Nanobody swaps against a DUF1330 domain-containing protein

The target is a DUF1330 domain-containing protein from Roseobacteraceae.

Target sequence, numbered sequentially from 1: MSTQTPVFLVASLQVEDMGSFQAGYVAPLKVINDRHGVEAIVATPQLTALEGELKANVMAVLRFPSQVALDAWYADPDYLPLIEARQAATDQSVSTLVALTPMA

Starting nanobody, also numbered straight along the chain rather than by an antibody scheme: QVQLVESGGGLVQPGRSLRLSCAASGYSFSNQIPAWYRQAPGKQRELVASINSEGSTYYADSVKGRFTISRDNGKNTVYLQMNSLKPEDTAVYYCNVDFFAYWGQGTQVTVSS

The two are predicted to dock like this:
């Protein structure tokens, strides 16, 4: 039996073209997320900065069942065009996707 | 617990109209960007329309001028008025409010003579 630890992806995005982001990234992403067992914990433009300068207008937390699943998701050939669509709709100087592995 | 209930689909003749509704419970649309998506059999899901908290709208080129998205924050409901329907509009229509989550049952729209 493999031991699996969930991995979380935190997206912090400055979306410059919301329509293009929704059409080119959000819409086609669902099938890929389902394929890899991705659960969206939160994804929202409703952000309140408690400290510091907020350089994003959309944040998301996605849960993957394992690091293997996240790696497969990011390398999925169907996801590769979506990387381009996301980057074209966002400011790459401040936008990040970060994987977080919970402590065991 | 968030629940989104789409309704208003049906079978209609070309040139007719339908109005779709998406009611939310356990969730507020007011600061979100609710959207309607559709998926025909064998095709990828596509964005149809979205509306932000300030009322600005986006429409796919294929529906521009025929479809109108609107929101009623007091009722936690988003609407899609679909006029001049074409057979190409046949699809399951899905409501979405948080970008990546909940892609429930949807509501079927079928346009045929």
């Amino acid at each position: 039996m493999s031991t699996q630890t969930p991995v979380f992806l935190v997206a912090s995005l400055q979306v410059e073209d919301m329509g293009s982001f929704q059409a080119g990234y959000v819409a086609p992403l669902k099938v890929i997320n389902d394929r890899h067992g991705v659960e969206a914990i939160v994804a929202t433009p409703q952000l309140t900065a408690l400290e510091g300068e907020l350089k994003a207008n959309v944040m998301a937390v996605l849960r993957f069942p394992s690091q293997v699943a996240l790696d497969a998701w990011y390398a999925d050939p169907d996801y590769l065009p979506l990387i381009e669509a996301r980057q074209a709709a966002t400011d790459q100087s401040v936008s990040t996707l970060v994987a977080l592995t919970p402590m065991a | 617990q968030v629940q989104l209930v789409e309704s208003g689909g049906g079978l209609v003749q070309p040139g007719r109209s339908l109005r779709l509704s998406c009611a939310a419970s356990g969730y507020s649309f007011s600061n979100q960007i609710p959207a309607w998506y559709r998926q025909a059999p064998g095709k990828q899901r596509e964005l149809v329309a979205s509306i932000n908290s300030e009322g600005s709208t986006y429409y796919a080129d294929s529906v521009k001028g025929r479809f109108t998205i609107s929101r009623d924050n007091g009722k936690n409901t988003v609407y899609l008025q679909m006029n001049s329907l074409k057979p190409e509009d046949t699809a399951v229509y899905y409501c979405n409010v948080d970008f990546f989550a909940y892609w429930g049952q949807g509501t079927q729209v079928t346009v045929s003579s």

Every structure and binding outcome here is a model's prediction, not a measurement, and experiments might show something different.

1. Describe the change in predicted affinity resulting from Y58F together with F99G.

Result: Predicted affinity falls sharply, so the starting nanobody remains the parent sequence. In the parent, binder Tyr58 (CDR2) packs on target Gly19, while binder Phe99 (CDR3) packs on a broad patch: target Met18, Phe21, Gln22, Val26, Ala43, Thr44, Pro45 and Val58. With both swaps made, the model finds no reliable placement for the nanobody, so no new contacts can be read. Glycine has no side chain to fill the space of an aromatic ring, which probably matters here, though the paired swap at 58 means the loss cannot be pinned on 99 alone.

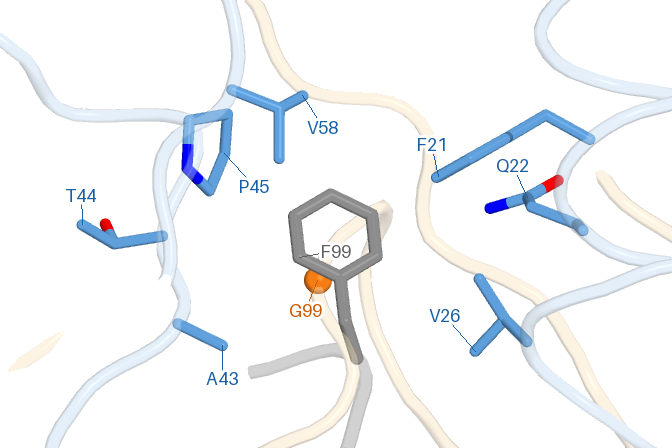
F99G in close-up, with the old side chain gray, the new one orange and target residues in blue, among them Phe21, Val26, Pro45 and Val58. Dashes in these pictures mark polar contacts in a single prediction; the text follows the consensus of the predictions, so the two can differ.

2. Is binding to the target enhanced by the Y58N, D98N mutant?

Result: Yes, predicted binding is enhanced, and both swaps carry forward into the parent sequence. Binder Asn58 (CDR2) still packs on target Gly19, as Tyr58 did. At 98, in CDR3, the old aspartate only grazes target Ala43, whereas the asparagine side chain hydrogen-bonds to the backbone of Ala43. Binder Phe99 gives up its packing on target Gln22. A neutral amide in place of a charged acid may suit this spot better, but the two swaps arrive together and neither can claim the gain.

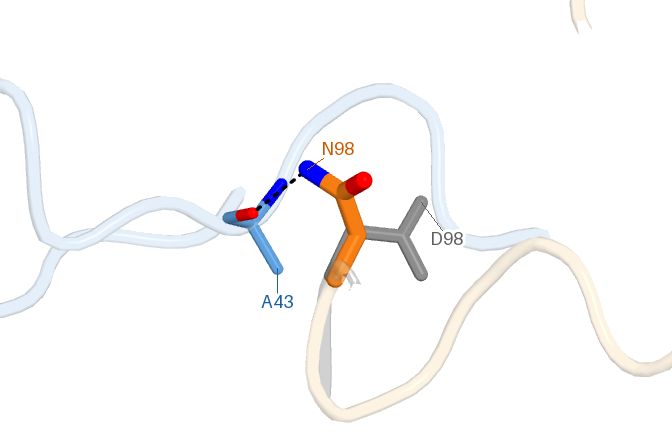
D98N in close-up, with target Ala43.

3. Does the I33F, S53M mutant retain less affinity for the target than the parent sequence?

Result: No, it is predicted to hold more, and both swaps join the parent sequence. In CDR1, binder Ile33 packs on target Met18 and Pro45; Phe33 keeps Met18 and trades Pro45 for Gln22. In CDR2, Ser53 has no steady contact, but Met53 packs on target Pro45 and Gln46. Nearby, binder Phe99 regains target Gln22 and gives up Ala43 and Thr44. The likely benefit is more nonpolar surface buried against the target, with the share of each swap unknown.

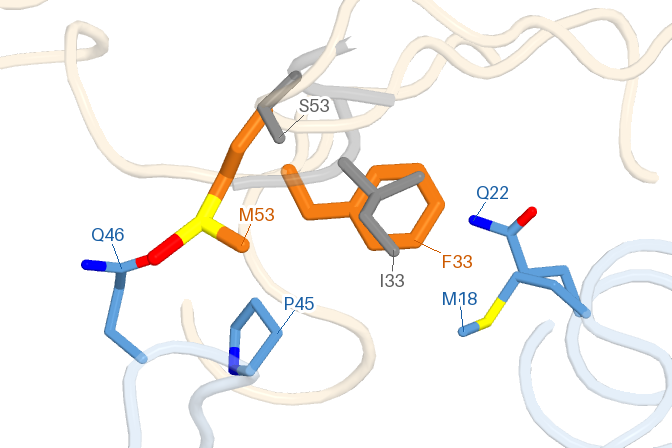
I33F and S53M in close-up, with target Met18, Gln22, Pro45 and Gln46.

4. Describe the change in predicted affinity resulting from N98Y together with F99L.

Result: Predicted affinity falls sharply, and the parent sequence stays as it was. Both positions are in CDR3. Before the change, the binder's Asn98 side chain hydrogen-bonds to the backbone of target Ala43, and binder Phe99 packs on target Met18, Phe21, Gln22, Val26, Pro45 and Val58. Afterwards the predicted complex is too uncertain to say what Tyr98 or Leu99 touches. Leucine is nonpolar like phenylalanine but lacks the flat ring, so greasiness alone may not be enough at 99; the bulky tyrosine next door could equally be responsible.

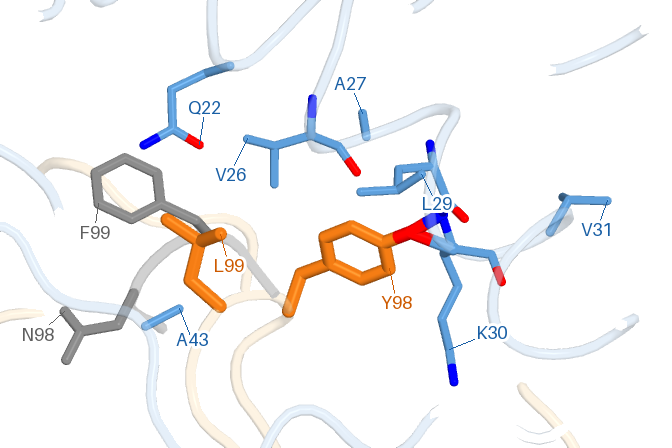
F99L and N98Y in close-up, with target residues including Gln22, Val26, Leu29 and Ala43.

5. Is binding to the target enhanced by the S28T, N58I mutant?

Result: Yes, predicted binding is enhanced, and both swaps are kept. Binder position 28, in CDR1, has no steady target contact either before or after. Position 58, in CDR2, does change: Asn58 by now merely brushes target Gly19, while Ile58 packs on both Gly19 and Met18, two helix residues. A nonpolar side chain is a natural partner for methionine, so the contacts point towards N58I as the source of the gain, although no mutant tests it alone.

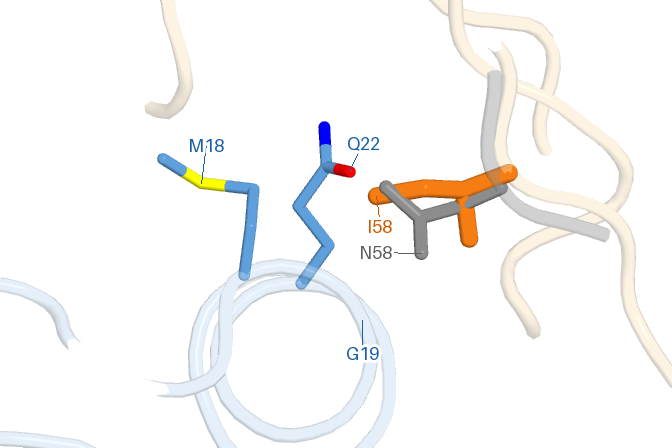
N58I in close-up, with target Met18, Gly19 and Gln22.

6. Does the F29I, N52D, E54D mutant retain less affinity for the target than the parent sequence?

Result: Yes, it is predicted to retain less, a plain loss rather than a collapse, and the parent sequence is unchanged. Binder Phe29 lies in CDR1, and Asn52 and Glu54 lie in CDR2. None of the three has a steady target contact, and neither do their replacements. The contacts therefore do not explain the drop. An indirect effect on loop shape is possible, but nothing here shows it or singles out one swap.

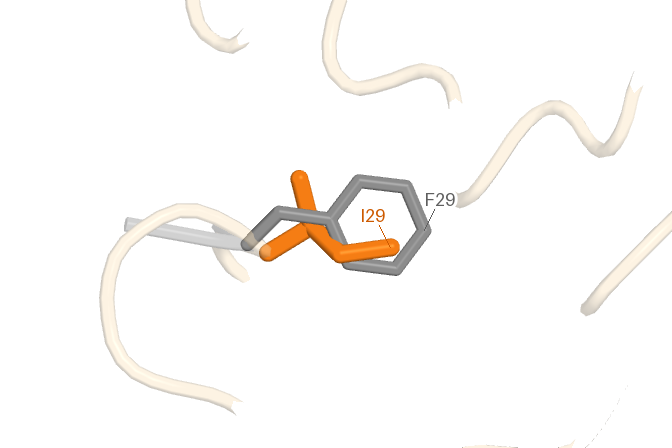
F29I in close-up, with no target residue near enough to be drawn.

7. Describe the change in predicted affinity resulting from S50E together with F100N.

Result: Predicted affinity falls sharply, and the parent sequence stands. Binder Ser50 (CDR2) hydrogen-bonds to target Gln22; Glu50 loses that bond and packs on target Ala23 and Ala27. Binder Phe100 (CDR3) packs on target Phe21, Tyr25, Val26, Leu29 and Ala60; Asn100 keeps none of this and makes only a hydrogen bond from its own backbone to Lys30. The whole nanobody shifts on the target, and Ile58 loses Met18. Putting a polar side chain where an aromatic one sat among nonpolar neighbors is a plausible cause, with S50E perhaps adding to it.

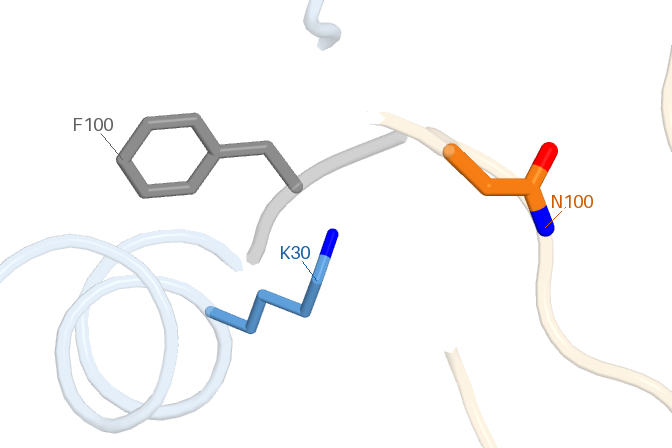
F100N in close-up, the old binder laid onto the new pose, with target Lys30.

8. Is binding to the target enhanced by the I58Q, A101I mutant?

Result: No, predicted binding is greatly diminished, and neither swap is kept. In the parent sequence, binder Ile58 (CDR2) packs on target Met18 and Gly19, and the small Ala101 (CDR3) lies lightly against target Ala40 and Ala43. The mutant yields no dependable docked arrangement, so the fate of these contacts is unknown. Isoleucine may be too bulky for the tight spot at 101. Glutamine at 58 also gives up a nonpolar side chain, and the pair cannot be separated.

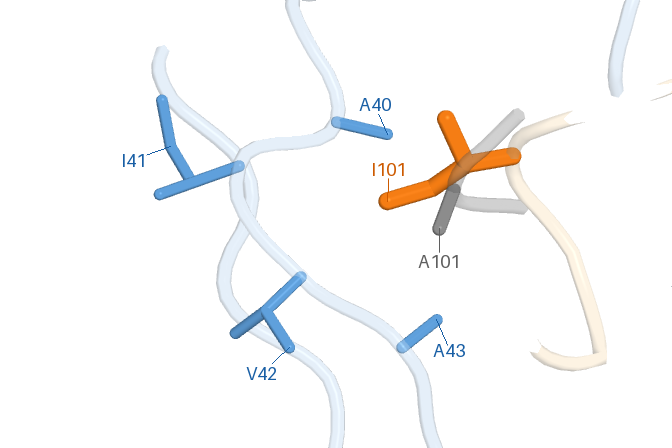
A101I in close-up, with target Ala40, Ile41, Val42 and Ala43.

9. Does the A35V, F99Y mutant retain less affinity for the target than the parent sequence?

Result: Yes, it is predicted to retain far less, and the parent sequence is unchanged. Binder Ala35, at the end of CDR1, just touches target Gln22. Binder Phe99 (CDR3) packs on target Met18, Phe21, Gln22, Val26, Pro45 and Val58. The model cannot place the mutant with confidence. Tyrosine keeps the ring but adds a polar hydroxyl, which may be unwelcome in such nonpolar surroundings; the extra bulk of Val35 is a second suspect.

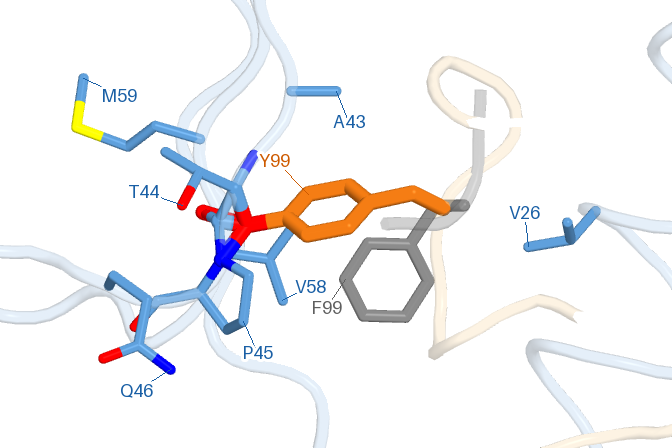
F99Y in close-up, with target residues including Val26, Thr44, Pro45 and Val58.

10. Describe the change in predicted affinity resulting from F33L together with F99Y.

Result: Predicted affinity falls sharply, and the parent sequence stays put. This time the complex can be read. Binder Phe33 (CDR1) packs on target Met18 and Gln22, but Leu33 has no steady contact. Tyr99 (CDR3) keeps Met18, Phe21, Pro45 and Val58, picks up Thr44, and loses Gln22 and Val26. The disturbance spreads: binder Phe100 swaps target Phe21 and Tyr25 for Leu62, and Asn98 loses Thr44. The smaller leucine probably reaches less of the target, but the damage belongs to the pair.

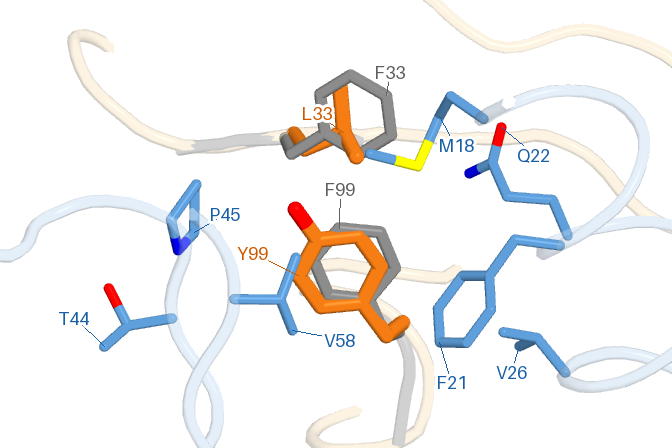
F99Y and F33L in close-up, with target residues including Met18, Gln22, Val26 and Thr44.

11. Is binding to the target enhanced by the S50Q, F99R mutant?

Result: No, predicted binding is greatly diminished, and both swaps are dropped. Binder Ser50 (CDR2) starts with a hydrogen bond to target Gln22, and binder Phe99 (CDR3) with its packing across target Met18, Phe21, Gln22, Val26, Pro45 and Val58. No trustworthy pose emerges for the mutant. Arginine brings a positive charge to a largely nonpolar site, a likely source of trouble, while the longer Gln50 may contribute too.

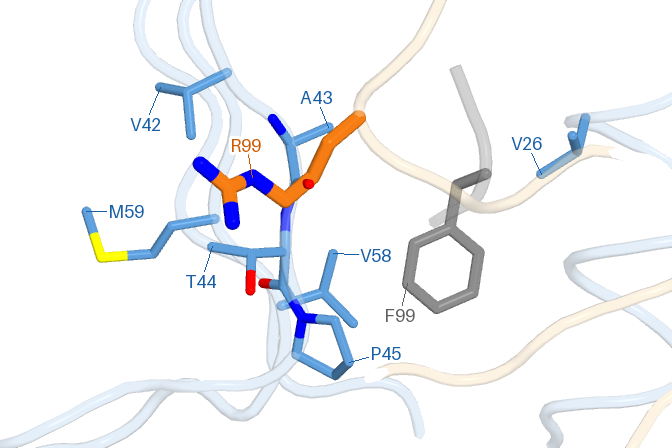
F99R in close-up, the variant laid onto the earlier design's pose, with target residues including Val26, Ala43, Pro45 and Val58.

12. Does the N31G, F100R mutant retain less affinity for the target than the parent sequence?

Result: Yes, it is predicted to retain far less, and the parent sequence carries on. Binder Asn31 (CDR1) packs on target Gln46, a contact that glycine has no side chain to make. Binder Phe100 (CDR3) packs on target Phe21, Tyr25, Val26, Leu29 and Ala60. The mutant's position on the target cannot be settled. A charged arginine is a poor match for that mostly nonpolar group, which is the simplest reading, but N31G comes with it.

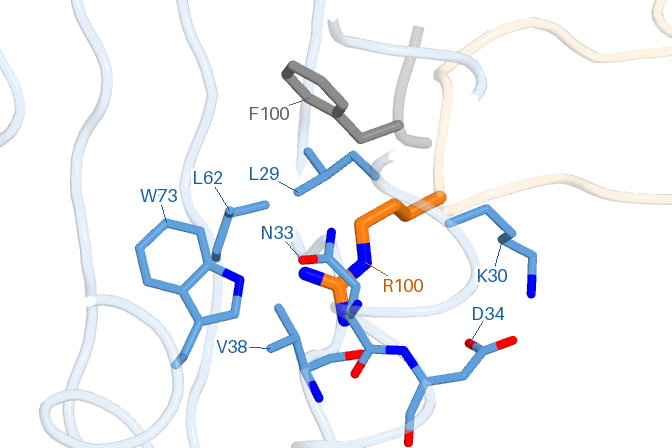
F100R in close-up, the variant laid onto the earlier design's pose, with target residues including Leu29, Lys30, Asp34 and Leu62.

13. Describe the change in predicted affinity resulting from N98L together with F100Y.

Result: Predicted affinity falls sharply, and the parent sequence remains. Both swaps are in CDR3. The binder's Asn98 side chain hydrogen-bonds to the backbone of target Ala43 and packs on Thr44 and Pro45; Phe100 packs on target Phe21, Tyr25, Val26, Leu29 and Ala60. The model offers no firm pose for the mutant. Leucine cannot form the side-chain hydrogen bond that asparagine makes, a likely cost, but Tyr100 may be as much to blame.

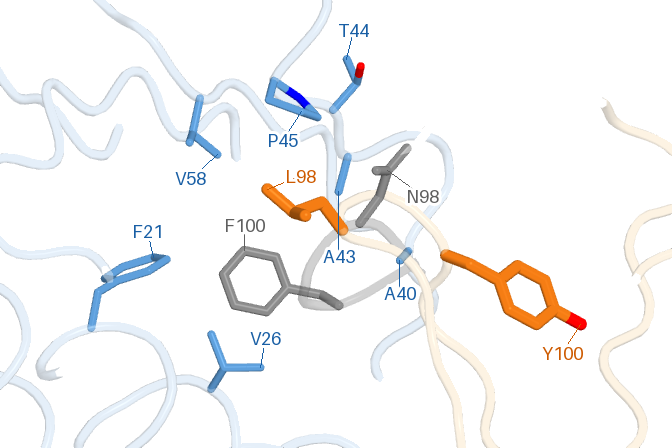
F100Y and N98L in close-up, with the variant laid onto the earlier design's pose and target residues including Phe21, Ala43, Thr44 and Pro45.

14. Is binding to the target enhanced by the F33L, I58Y mutant?

Result: No, predicted binding is greatly diminished, and the parent sequence holds. Binder Leu33 (CDR1) keeps target Met18 but exchanges Gln22 for Pro45. Binder Tyr58 (CDR2) keeps Gly19 and loses Met18. These are modest changes for so large a fall, so the contacts explain it only in part. Reduced nonpolar contact with Met18 from position 58 may contribute.

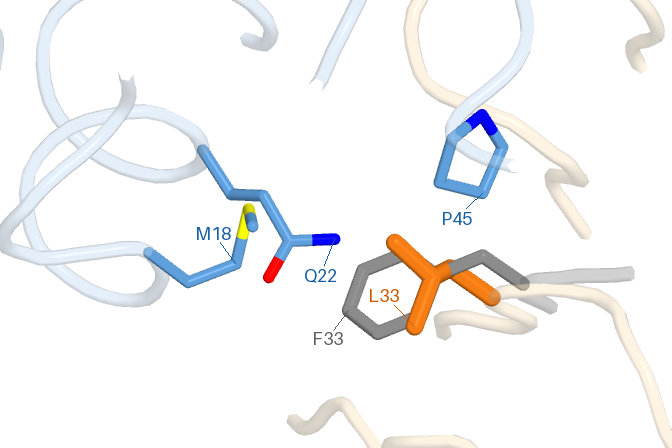
F33L in close-up, with target Met18, Gln22 and Pro45.

15. Does the F29I, P34V, N52D mutant retain less affinity for the target than the parent sequence?

Result: No, it is predicted to hold more, and all three swaps enter the parent sequence. Binder positions 29 and 34 (CDR1) and 52 (CDR2) have no steady target contact before or after. What changes is nearby: binder Gln32 gains a hydrogen bond to target Gln46, while Asn31 stops packing on that residue. F29I and N52D also appear in the weaker mutant that carries E54D, so the difference lies in having P34V, lacking E54D, or both. The contacts do not say which.

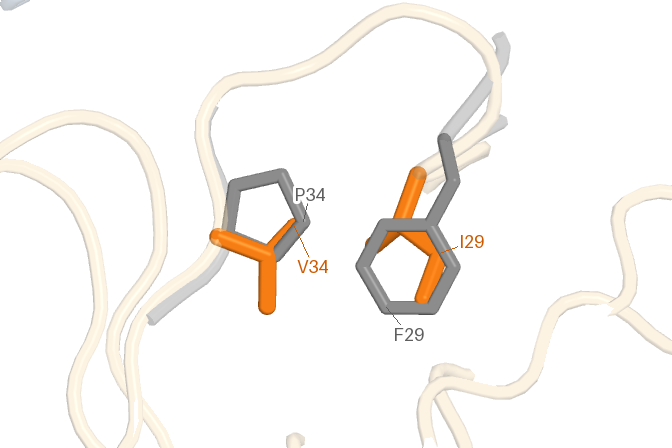
F29I and P34V in close-up, with no target residue near enough to be drawn.

16. Describe the change in predicted affinity resulting from F33T, F100W and A101R together.

Result: Predicted affinity falls sharply, and the parent sequence is kept. Binder Thr33 (CDR1) only skims target Gln22 and Pro45, losing the packing of Phe33 on Met18 and Gln22. In CDR3, Trp100 gains target Leu62 but loses Tyr25 and Leu29. Arg101 gains much: its side chain hydrogen-bonds to the backbone of target Ala40 and Ile41 and packs along residues 40 to 43. Elsewhere, Gln32 loses its bond to Gln46, and Met53 loses Pro45. The large arginine may gain its contacts at the expense of others, though three swaps are entangled.

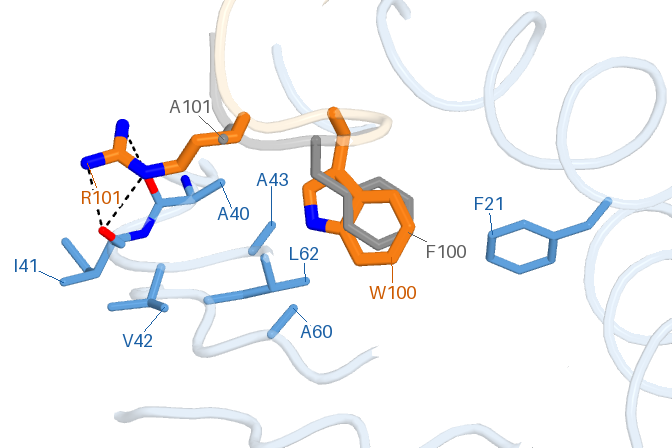
F100W and A101R in close-up, with target residues including Phe21, Ala40, Ile41, Ala43 and Leu62.

The overall best is the F29I, P34V, N52D mutant, which also carries S28T, I33F, S53M, Y58I and D98N relative to the start. It is predicted to bind far better than the starting nanobody.

Final nanobody: QVQLVESGGGLVQPGRSLRLSCAASGYTISNQFVAWYRQAPGKQRELVASIDMEGSTIYADSVKGRFTISRDNGKNTVYLQMNSLKPEDTAVYYCNVNFFAYWGQGTQVTVSS

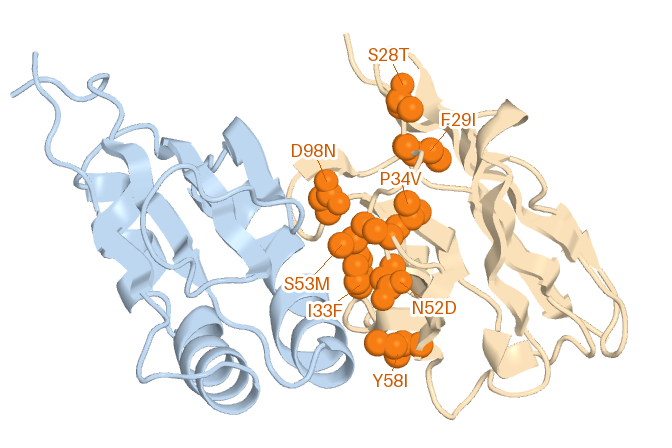
The whole final complex, with the target pale blue, the binder pale orange, and side chains that differ from the start as orange spheres.

What does this target want from a binder?

The predictions favor an aromatic, nonpolar core in CDR3. Binder Phe99 packs on target Met18, Phe21, Gln22, Val26, Pro45 and Val58, and Phe100 on Phe21, Tyr25, Val26, Leu29, Ala43 and Ala60. Glycine, leucine, tyrosine and arginine at 99 all accompany large predicted losses, as do asparagine, arginine, tyrosine and tryptophan at 100. Each had a partner swap, so the pattern is strong but not proof. Keeping both phenylalanines is the safer choice.

Around that core, nonpolar side chains look best at three positions: phenylalanine at 33, methionine at 53 and isoleucine at 58. Leucine or threonine at 33, and glutamine or a return to tyrosine at 58, appear only in mutants that fall sharply. Asparagine suits 98, where tyrosine and leucine fare badly in company. Small residues look sensible at 50, where serine hydrogen-bonds to target Gln22, and at 101, where bulky replacements accompany large losses even when one adds contacts.

Two cautions follow. More contacts do not guarantee a better prediction, and swaps that never touch the target can still coincide with gains or losses. Whether any of these nanobodies truly binds remains unknown until it is tested.